Scientist: The target is a PEP-utilising enzyme mobile domain-containing protein from a Dehalococcoidia bacterium.

Target sequence: MGQVAEPTEPKLEGDVASDKVLQGIGASRGVATGRARVILDLSEAANFHQGEILVCMMTVPPWTILFPKAEAVVTDTGSVLSNASIASREYGIPCVAATRNGTSLIKDDMLITVDGIEGTVTIED

Starting nanobody, numbered sequentially along the chain: QVQLVESGGGLVQPGGSLRLSCAASGFTISSYNMGWFRQDPGKEREFVAALVASTDTTAYADSVKGRFTISRDNAKNTLYLQMNNPKPEDTAVYYCARGTGYGRVEVEEKYEYWGQGTQVTVSS

A model of the two together, with the target as the first chain:
Amino acid sequence: MGQVAEPTEPKLEGDVASDKVLQGIGASRGVATGRARVILDLSEAANFHQGEILVCMMTVPPWTILFPKAEAVVTDTGSVLSNASIASREYGIPCVAATRNGTSLIKDDMLITVDGIEGTVTIED
Amino acid sequence: QVQLVESGGGLVQPGGSLRLSCAASGFTISSYNMGWFRQDPGKEREFVAALVASTDTTAYADSVKGRFTISRDNAKNTLYLQMNNPKPEDTAVYYCARGTGYGRVEVEEKYEYWGQGTQVTVSS
């Protein structure tokens, strides 16, 4: 017998049927709301502005140049020990990792709320 | 012109309850992140609870989670903090604060306007 309460457990991978809530891993505690900016490659870094929420597939160390401007970070992949997760904790900003499809479901300028405690990203508009 | 006026403070016994109110004027309360902070004399102000702008999303400090509830009444333009089961360590001056419509809700520096505070004393 697999998971006894499979319909009652949160979705684990972030490929969420709900149009408004993505589930991931709470990688850095905190709650923030702001406008999303989807950055798929560092060549797009100039599009990311102070106070926005960084939405990306993953980060590696060069990406940390964006973190001082970010109110929160959302990644498609990763774990509590990924670069994005560790850097977010160092900068004291909320982070939800492993949403699977955050970069495809969240579009630029959407108002989102990142809850790094519950591991959720809510699309508010 | 923006004004926040806290009320409802006072002396409360451990295990009792108290509700703080923050009447807001000069702005629409639901359009901004709203928070409660508290401060003991000689210490830094600490986060208590926040409501995210235009949503039902809340955040709480670990020390008050499960005991305190933040809420707002948009018709009265008033923010509330319901304090259940207060403890002596909850004794402090409580401040209502208004942030912007964005940002981290637990960070004191994100709040631009502050009330004068209301004293809560939990007897021991």

Colleague: All structures and binding outcomes here are computed predictions, with no experiments behind them.

Scientist: The first round is A to D at position 59 of the binder. Does it reduce binding?

Colleague: Yes, predicted binding falls sharply. A59, in CDR2, packs against the target's V31, and with aspartate there is no reliable pose. A charge beside that nonpolar side chain probably costs too much to shield from water.

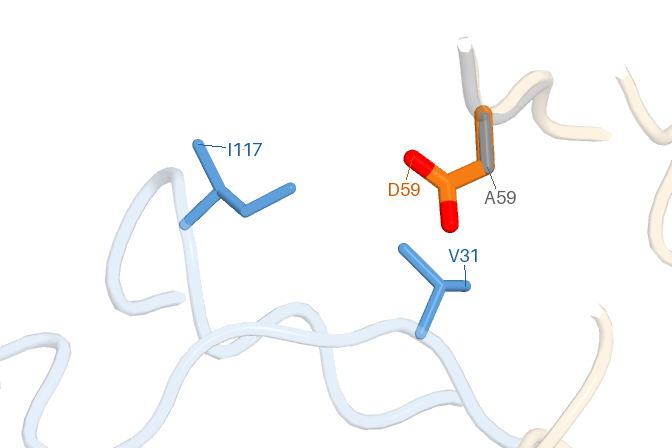
A to D at binder position 59 near target V31 and I117, with the old side chain gray, the new one orange and target residues blue. These views use one predicted model apiece and draw its polar contacts as dashes; a bond that most other predictions lack is treated as absent in the text.

Scientist: Predict how G to L at position 103 affects complex formation.

Colleague: It is predicted to be strongly disfavoured. G103, in CDR3, hydrogen bonds backbone to backbone with the target's strand at T33. The leucine variant has no dependable placement, perhaps because such a close approach leaves no room for a side chain.

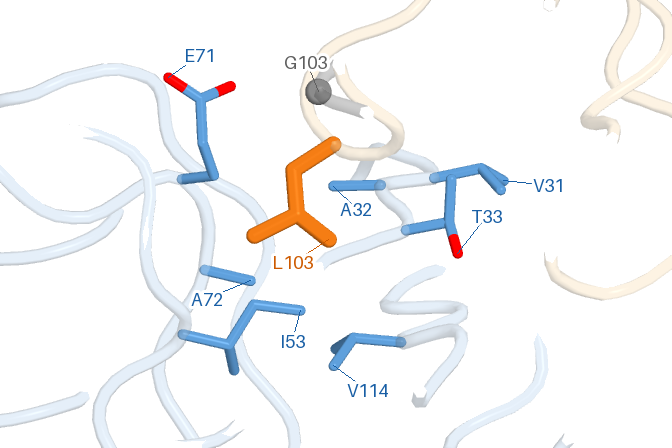
G to L at binder position 103, with target V31, A32, T33 and E71.

Scientist: Is Y to K at position 102 better, worse or the same as the incumbent, the best design so far?

Colleague: Worse, by prediction. This CDR3 tyrosine lies against the target's G34, R35 and L111. Lysine leaves the pose uncertain, plausibly because it gives up the broad ring and brings a positive charge toward R35.

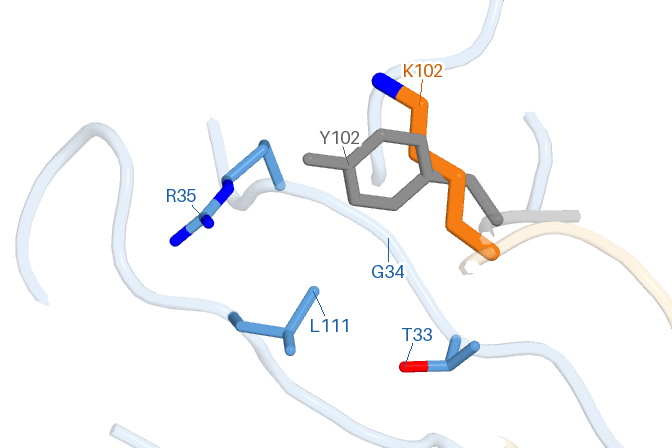
Y to K at binder position 102, with target G34, R35 and L111.

Scientist: Does G to E at position 103 weaken binding?

Colleague: Yes, greatly in the prediction. The glycine's backbone bond to target T33 gives way to an unresolved pose. Glutamate and leucine differ in chemistry but share bulk, which suggests crowding or a need for glycine's flexibility.

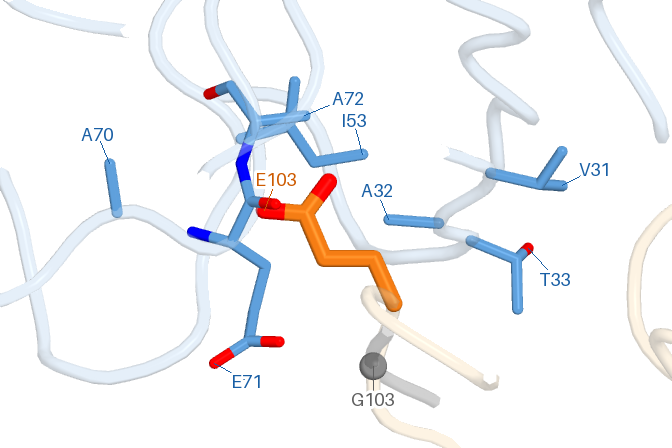
G to E at binder position 103, with target A32, T33 and E71.

Scientist: What does N to T at position 33 do to complex formation?

Colleague: It is predicted to favour it, and this variant becomes the incumbent. The binder's N33, in CDR1, only grazes the target's T33, and the new threonine has no lasting contact. The differences lie elsewhere. Binder S54 gains a hydrogen bond to target E124, while binder T55 and T57 gain packing on target T122 and D115, respectively. Binder E106 loses its packing on target G30 and its bond to the V31 backbone, and binder K110 loses its salt bridge to target E71. The effect seems indirect, perhaps through how CDR2 sits.

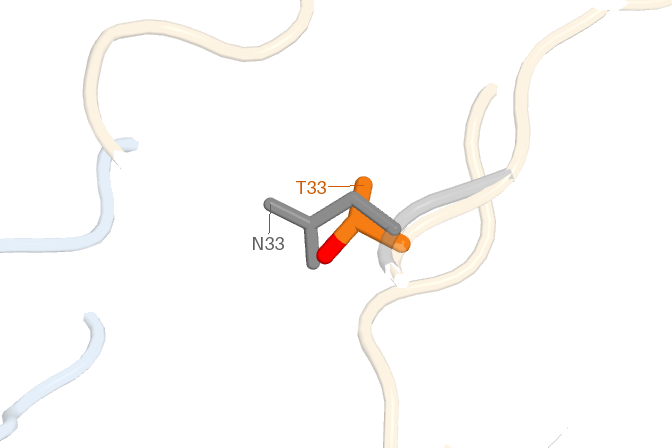
N to T at binder position 33, with no target residue close enough to draw.

Scientist: How does R to L at position 104 compare with the new incumbent?

Colleague: It is predicted to be far worse. R104, in CDR3, forms a salt bridge and a backbone hydrogen bond with target E71, bonds to the backbone of target G92, and packs against target A32 and P94. No convincing pose emerges with leucine, which offers nonpolar surface but lacks arginine's reach, charge and side-chain hydrogen bond donors.

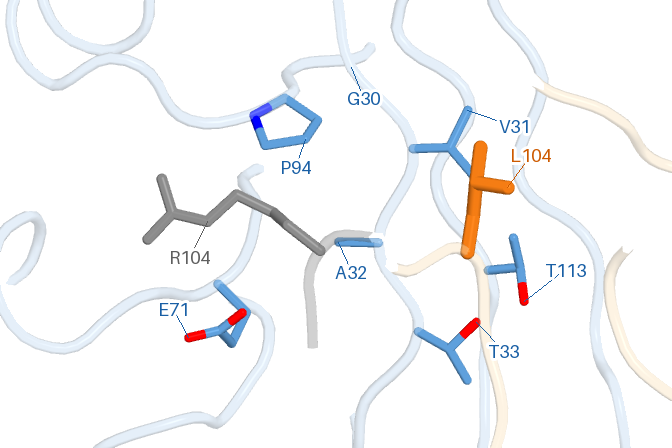
R to L at binder position 104, with target A32, E71 and P94.

Scientist: Does G to H at position 103 reduce binding?

Colleague: Yes, the predicted drop is large. Glycine still pairs with the backbone of target T33 in the incumbent, whereas the histidine variant cannot be placed with confidence. A ring apparently fits no better than the earlier side chains.

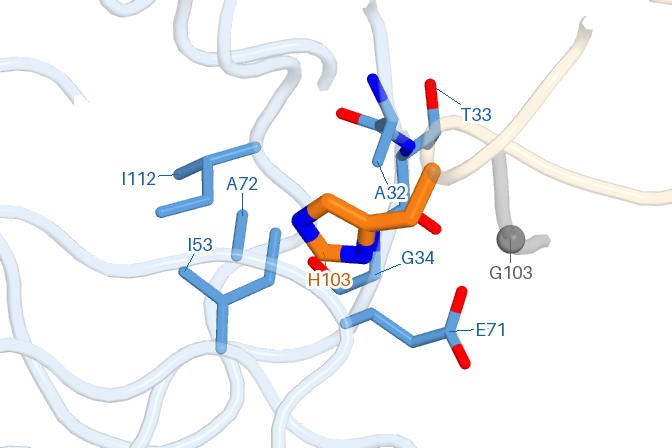
G to H at binder position 103, with target A32, T33 and G34.

Scientist: Predict the outcome of G to L at position 103, now with threonine at binder position 33.

Colleague: Complex formation is again predicted to be heavily disfavoured. The backbone pairing with target T33 gives way to an uncertain pose, so the CDR1 edit does not seem to make room here.

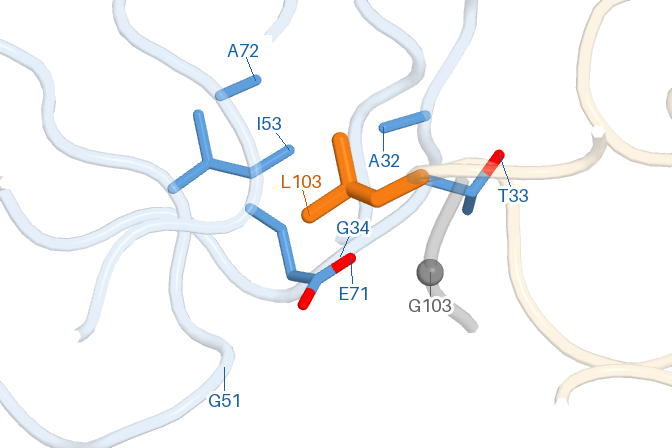
G to L at binder position 103, with target A32, T33, G34 and I53.

Scientist: Is S to Y at position 54 better, worse or the same?

Colleague: Much worse, as modelled. S54, in CDR2, hydrogen bonds to target E124, and tyrosine yields no trustworthy pose. Both carry a hydroxyl, but tyrosine holds it much farther out, probably beyond where that bond can form.

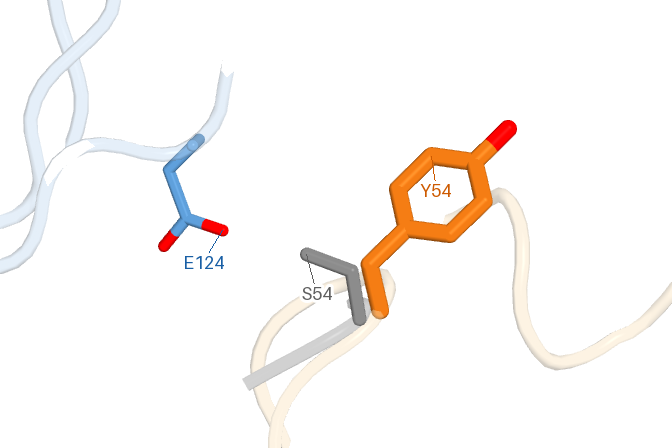
S to Y at binder position 54, with target E124.

Scientist: Does V to K at position 52 cost any binding?

Colleague: Yes, a great deal is predicted to be lost. In the incumbent, this CDR2 valine rests on target T113. With lysine, the binder has no settled position. A long, charged side chain likely suits this spot poorly compared with a compact, nonpolar one.

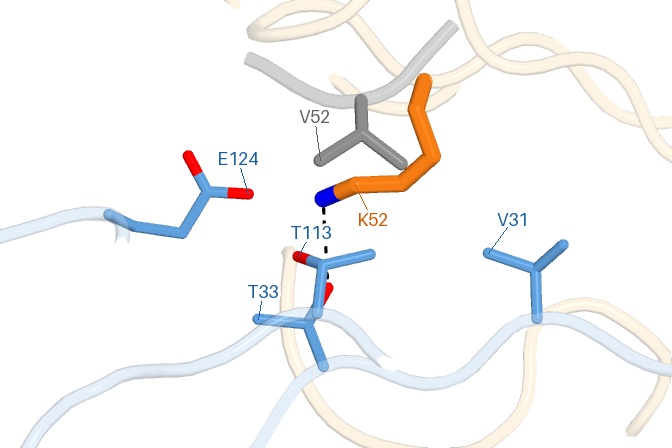
V to K at binder position 52, with target V31, T33 and T113.

Scientist: What is the forecast for complex formation with D to G at position 56?

Colleague: It is predicted to be favoured, so the edit is carried forward. Neither residue at this CDR2 position keeps steady contact with the target, and binder T57 loses its packing on target D115, so the contacts don't explain the gain. Glycine may ease the loop's turn, or removing a negative charge may help on a face that carries the target's D115 and E124.

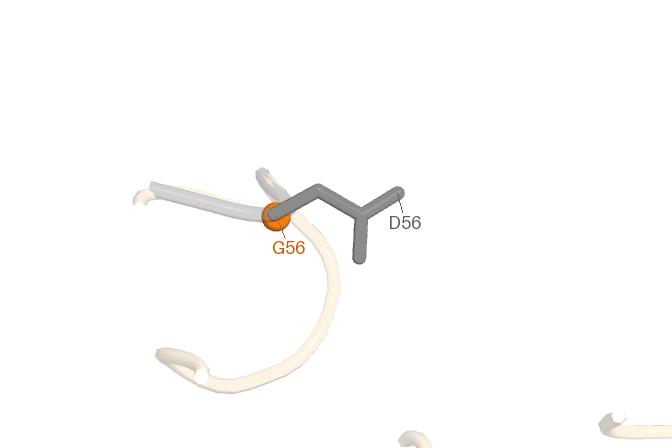
D to G at binder position 56, with no target residue close enough to draw.

Scientist: Where does G to A at position 99 stand against that incumbent?

Colleague: It is predicted to be far worse. G99, in CDR3, has no persistent target contact, yet alanine leaves the pose in doubt. No lost contact accounts for that, though the added methyl group might disturb the loop's shape.

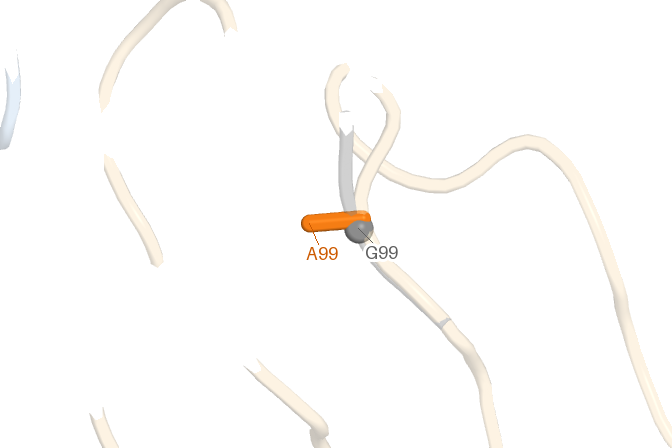
G to A at binder position 99, with no target residue close enough to draw.

Scientist: Does T to D at position 55 reduce binding?

Colleague: Yes, steeply in the prediction. T55, in CDR2, packs against target T122 and E124 and hydrogen bonds to E124. Aspartate gives no reliable pose, probably because it replaces a hydroxyl donor with a negative charge next to that glutamate.

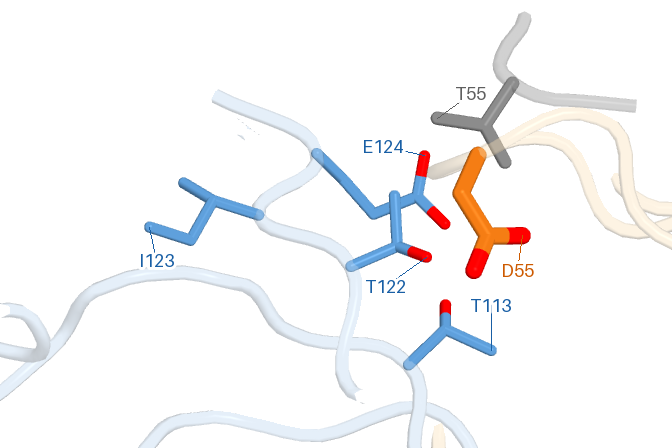
T to D at binder position 55, with target T113, T122 and E124.

Scientist: Predict the effect of Y to R at position 102 on complex formation.

Colleague: It is expected to be strongly disfavoured. The incumbent's tyrosine packs on target L111. Arginine instead puts its positive charge close to target R35, and the pose shifts. Repulsion is a likely cause, and it would also fit the earlier lysine result.

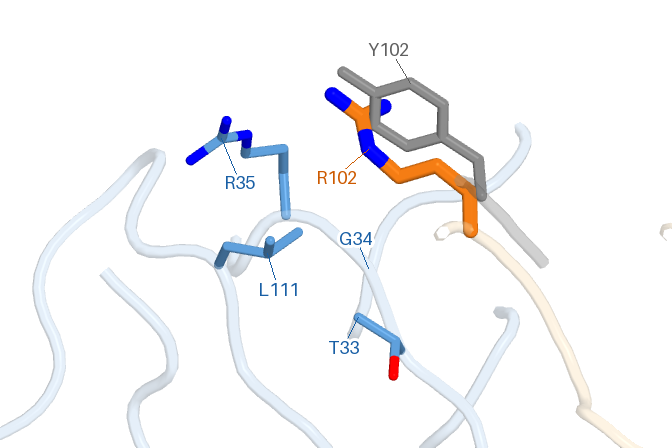
Y to R at binder position 102, with target G34, R35 and L111.

Scientist: Is T to I at position 57 better, worse or the same?

Colleague: Better, by prediction, and it becomes the incumbent. This CDR2 threonine packs on target T113, and isoleucine keeps that contact while also reaching target V31. The pose shifts, and binder T55 loses its hydrogen bond to target E124. Isoleucine is branched like threonine but longer and wholly nonpolar, so the extra hydrophobic packing plausibly outweighs the lost bond.

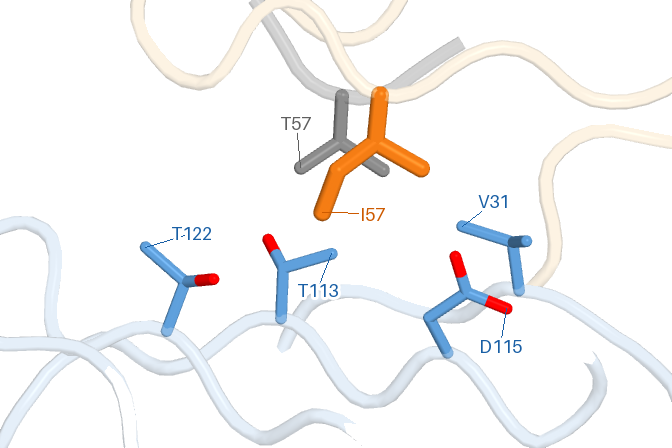
T to I at binder position 57, with target V31, T113 and D115.

Scientist: Does T to N at position 33, restoring the original residue, reduce binding?

Colleague: Yes, predicted binding falls a long way. Neither residue holds a steady target contact, but the pose moves and binder I57 comes off target V31. That supports the idea that the binder's threonine helps position CDR2 indirectly.

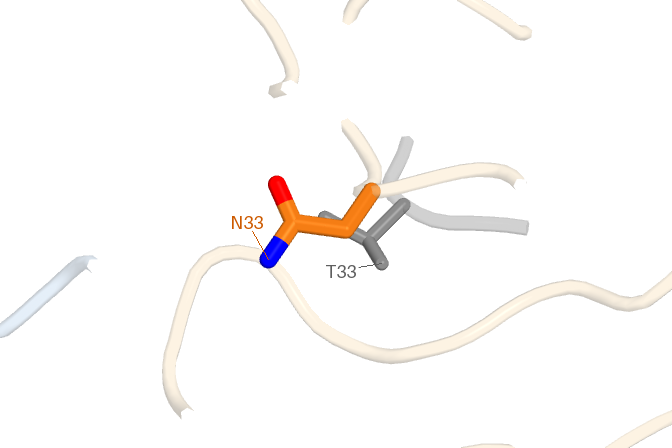
T to N at binder position 33, with no target residue close enough to draw.

Scientist: And complex formation with G to A at position 99, now that the incumbent has I57?

Colleague: It is predicted to be greatly disfavoured again. Like glycine, alanine makes no stable target contact. The pose shifts, with binder Y102 gaining packing on target T33 and G34 while binder I57 loses target V31. A change in CDR3's shape may be tilting the binder, and the new contacts apparently don't compensate.

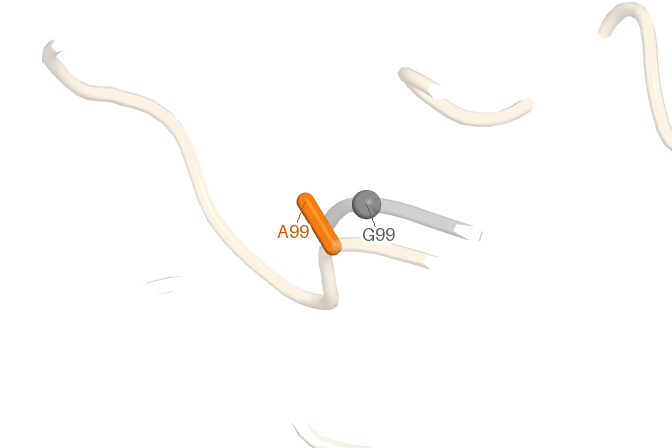
G to A at binder position 99, with no target residue close enough to draw.

Scientist: How does I to Y at position 57 compare with the incumbent?

Colleague: Far worse, as computed. Isoleucine nestles against target V31 and T113, while tyrosine produces no credible pose. The site seems to reward a moderate nonpolar side chain, and the ring is probably too bulky.

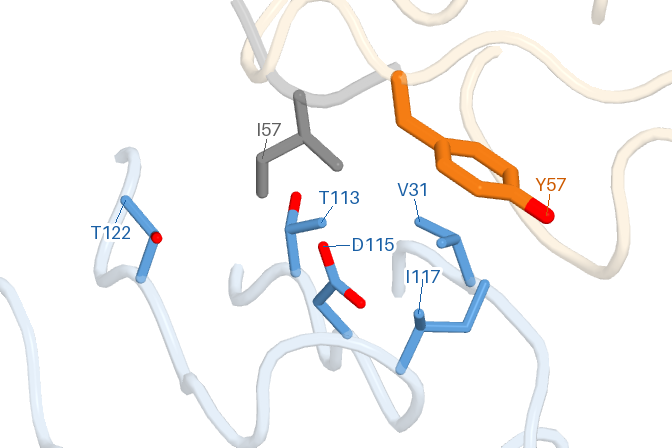
I to Y at binder position 57, with target V31, T113, D115 and I117.

Scientist: Which design is best overall?

Colleague: The one combining N to T at position 33, D to G at position 56 and T to I at position 57. It is predicted to bind far better than the start, though its modelled interface is only moderately confident.

Final sequence: QVQLVESGGGLVQPGGSLRLSCAASGFTISSYTMGWFRQDPGKEREFVAALVASTGITAYADSVKGRFTISRDNAKNTLYLQMNNPKPEDTAVYYCARGTGYGRVEVEEKYEYWGQGTQVTVSS

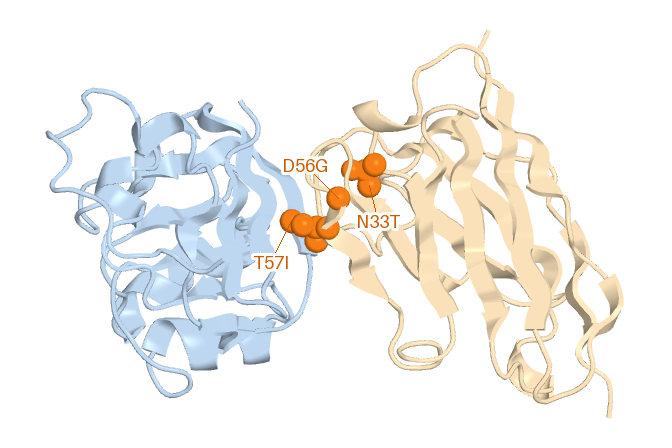
The final complex, with the target pale blue, the binder pale orange and side chains that differ from the start as orange spheres.

Scientist: So what does this target want from a binder?

Colleague: The predictions favour a CDR3 that pairs backbones with the target's strand, binder G103 with target T33 and binder V105 with target V31. They favour glycine at binder position 103, arginine at 104 to engage target E71, G92 and P94, and tyrosine at 102 against target L111.

In CDR2, they favour compact nonpolar residues, with valine at 52, alanine at 59 on target V31, and isoleucine at 57 spanning target V31 and T113. Small hydroxyl side chains suit binder positions 54 and 55, toward target E124. The framework's D62 keeps a salt bridge to target R29, though no round tests it. Away from direct contact, the preferred binder residues are T33, G56 and G99.

The predictions argue against bulk at binder position 103, large rings at 54 and 57, and charge at 52 and 59. They also discourage positive charge facing the target's R35 and negative charge facing its E124.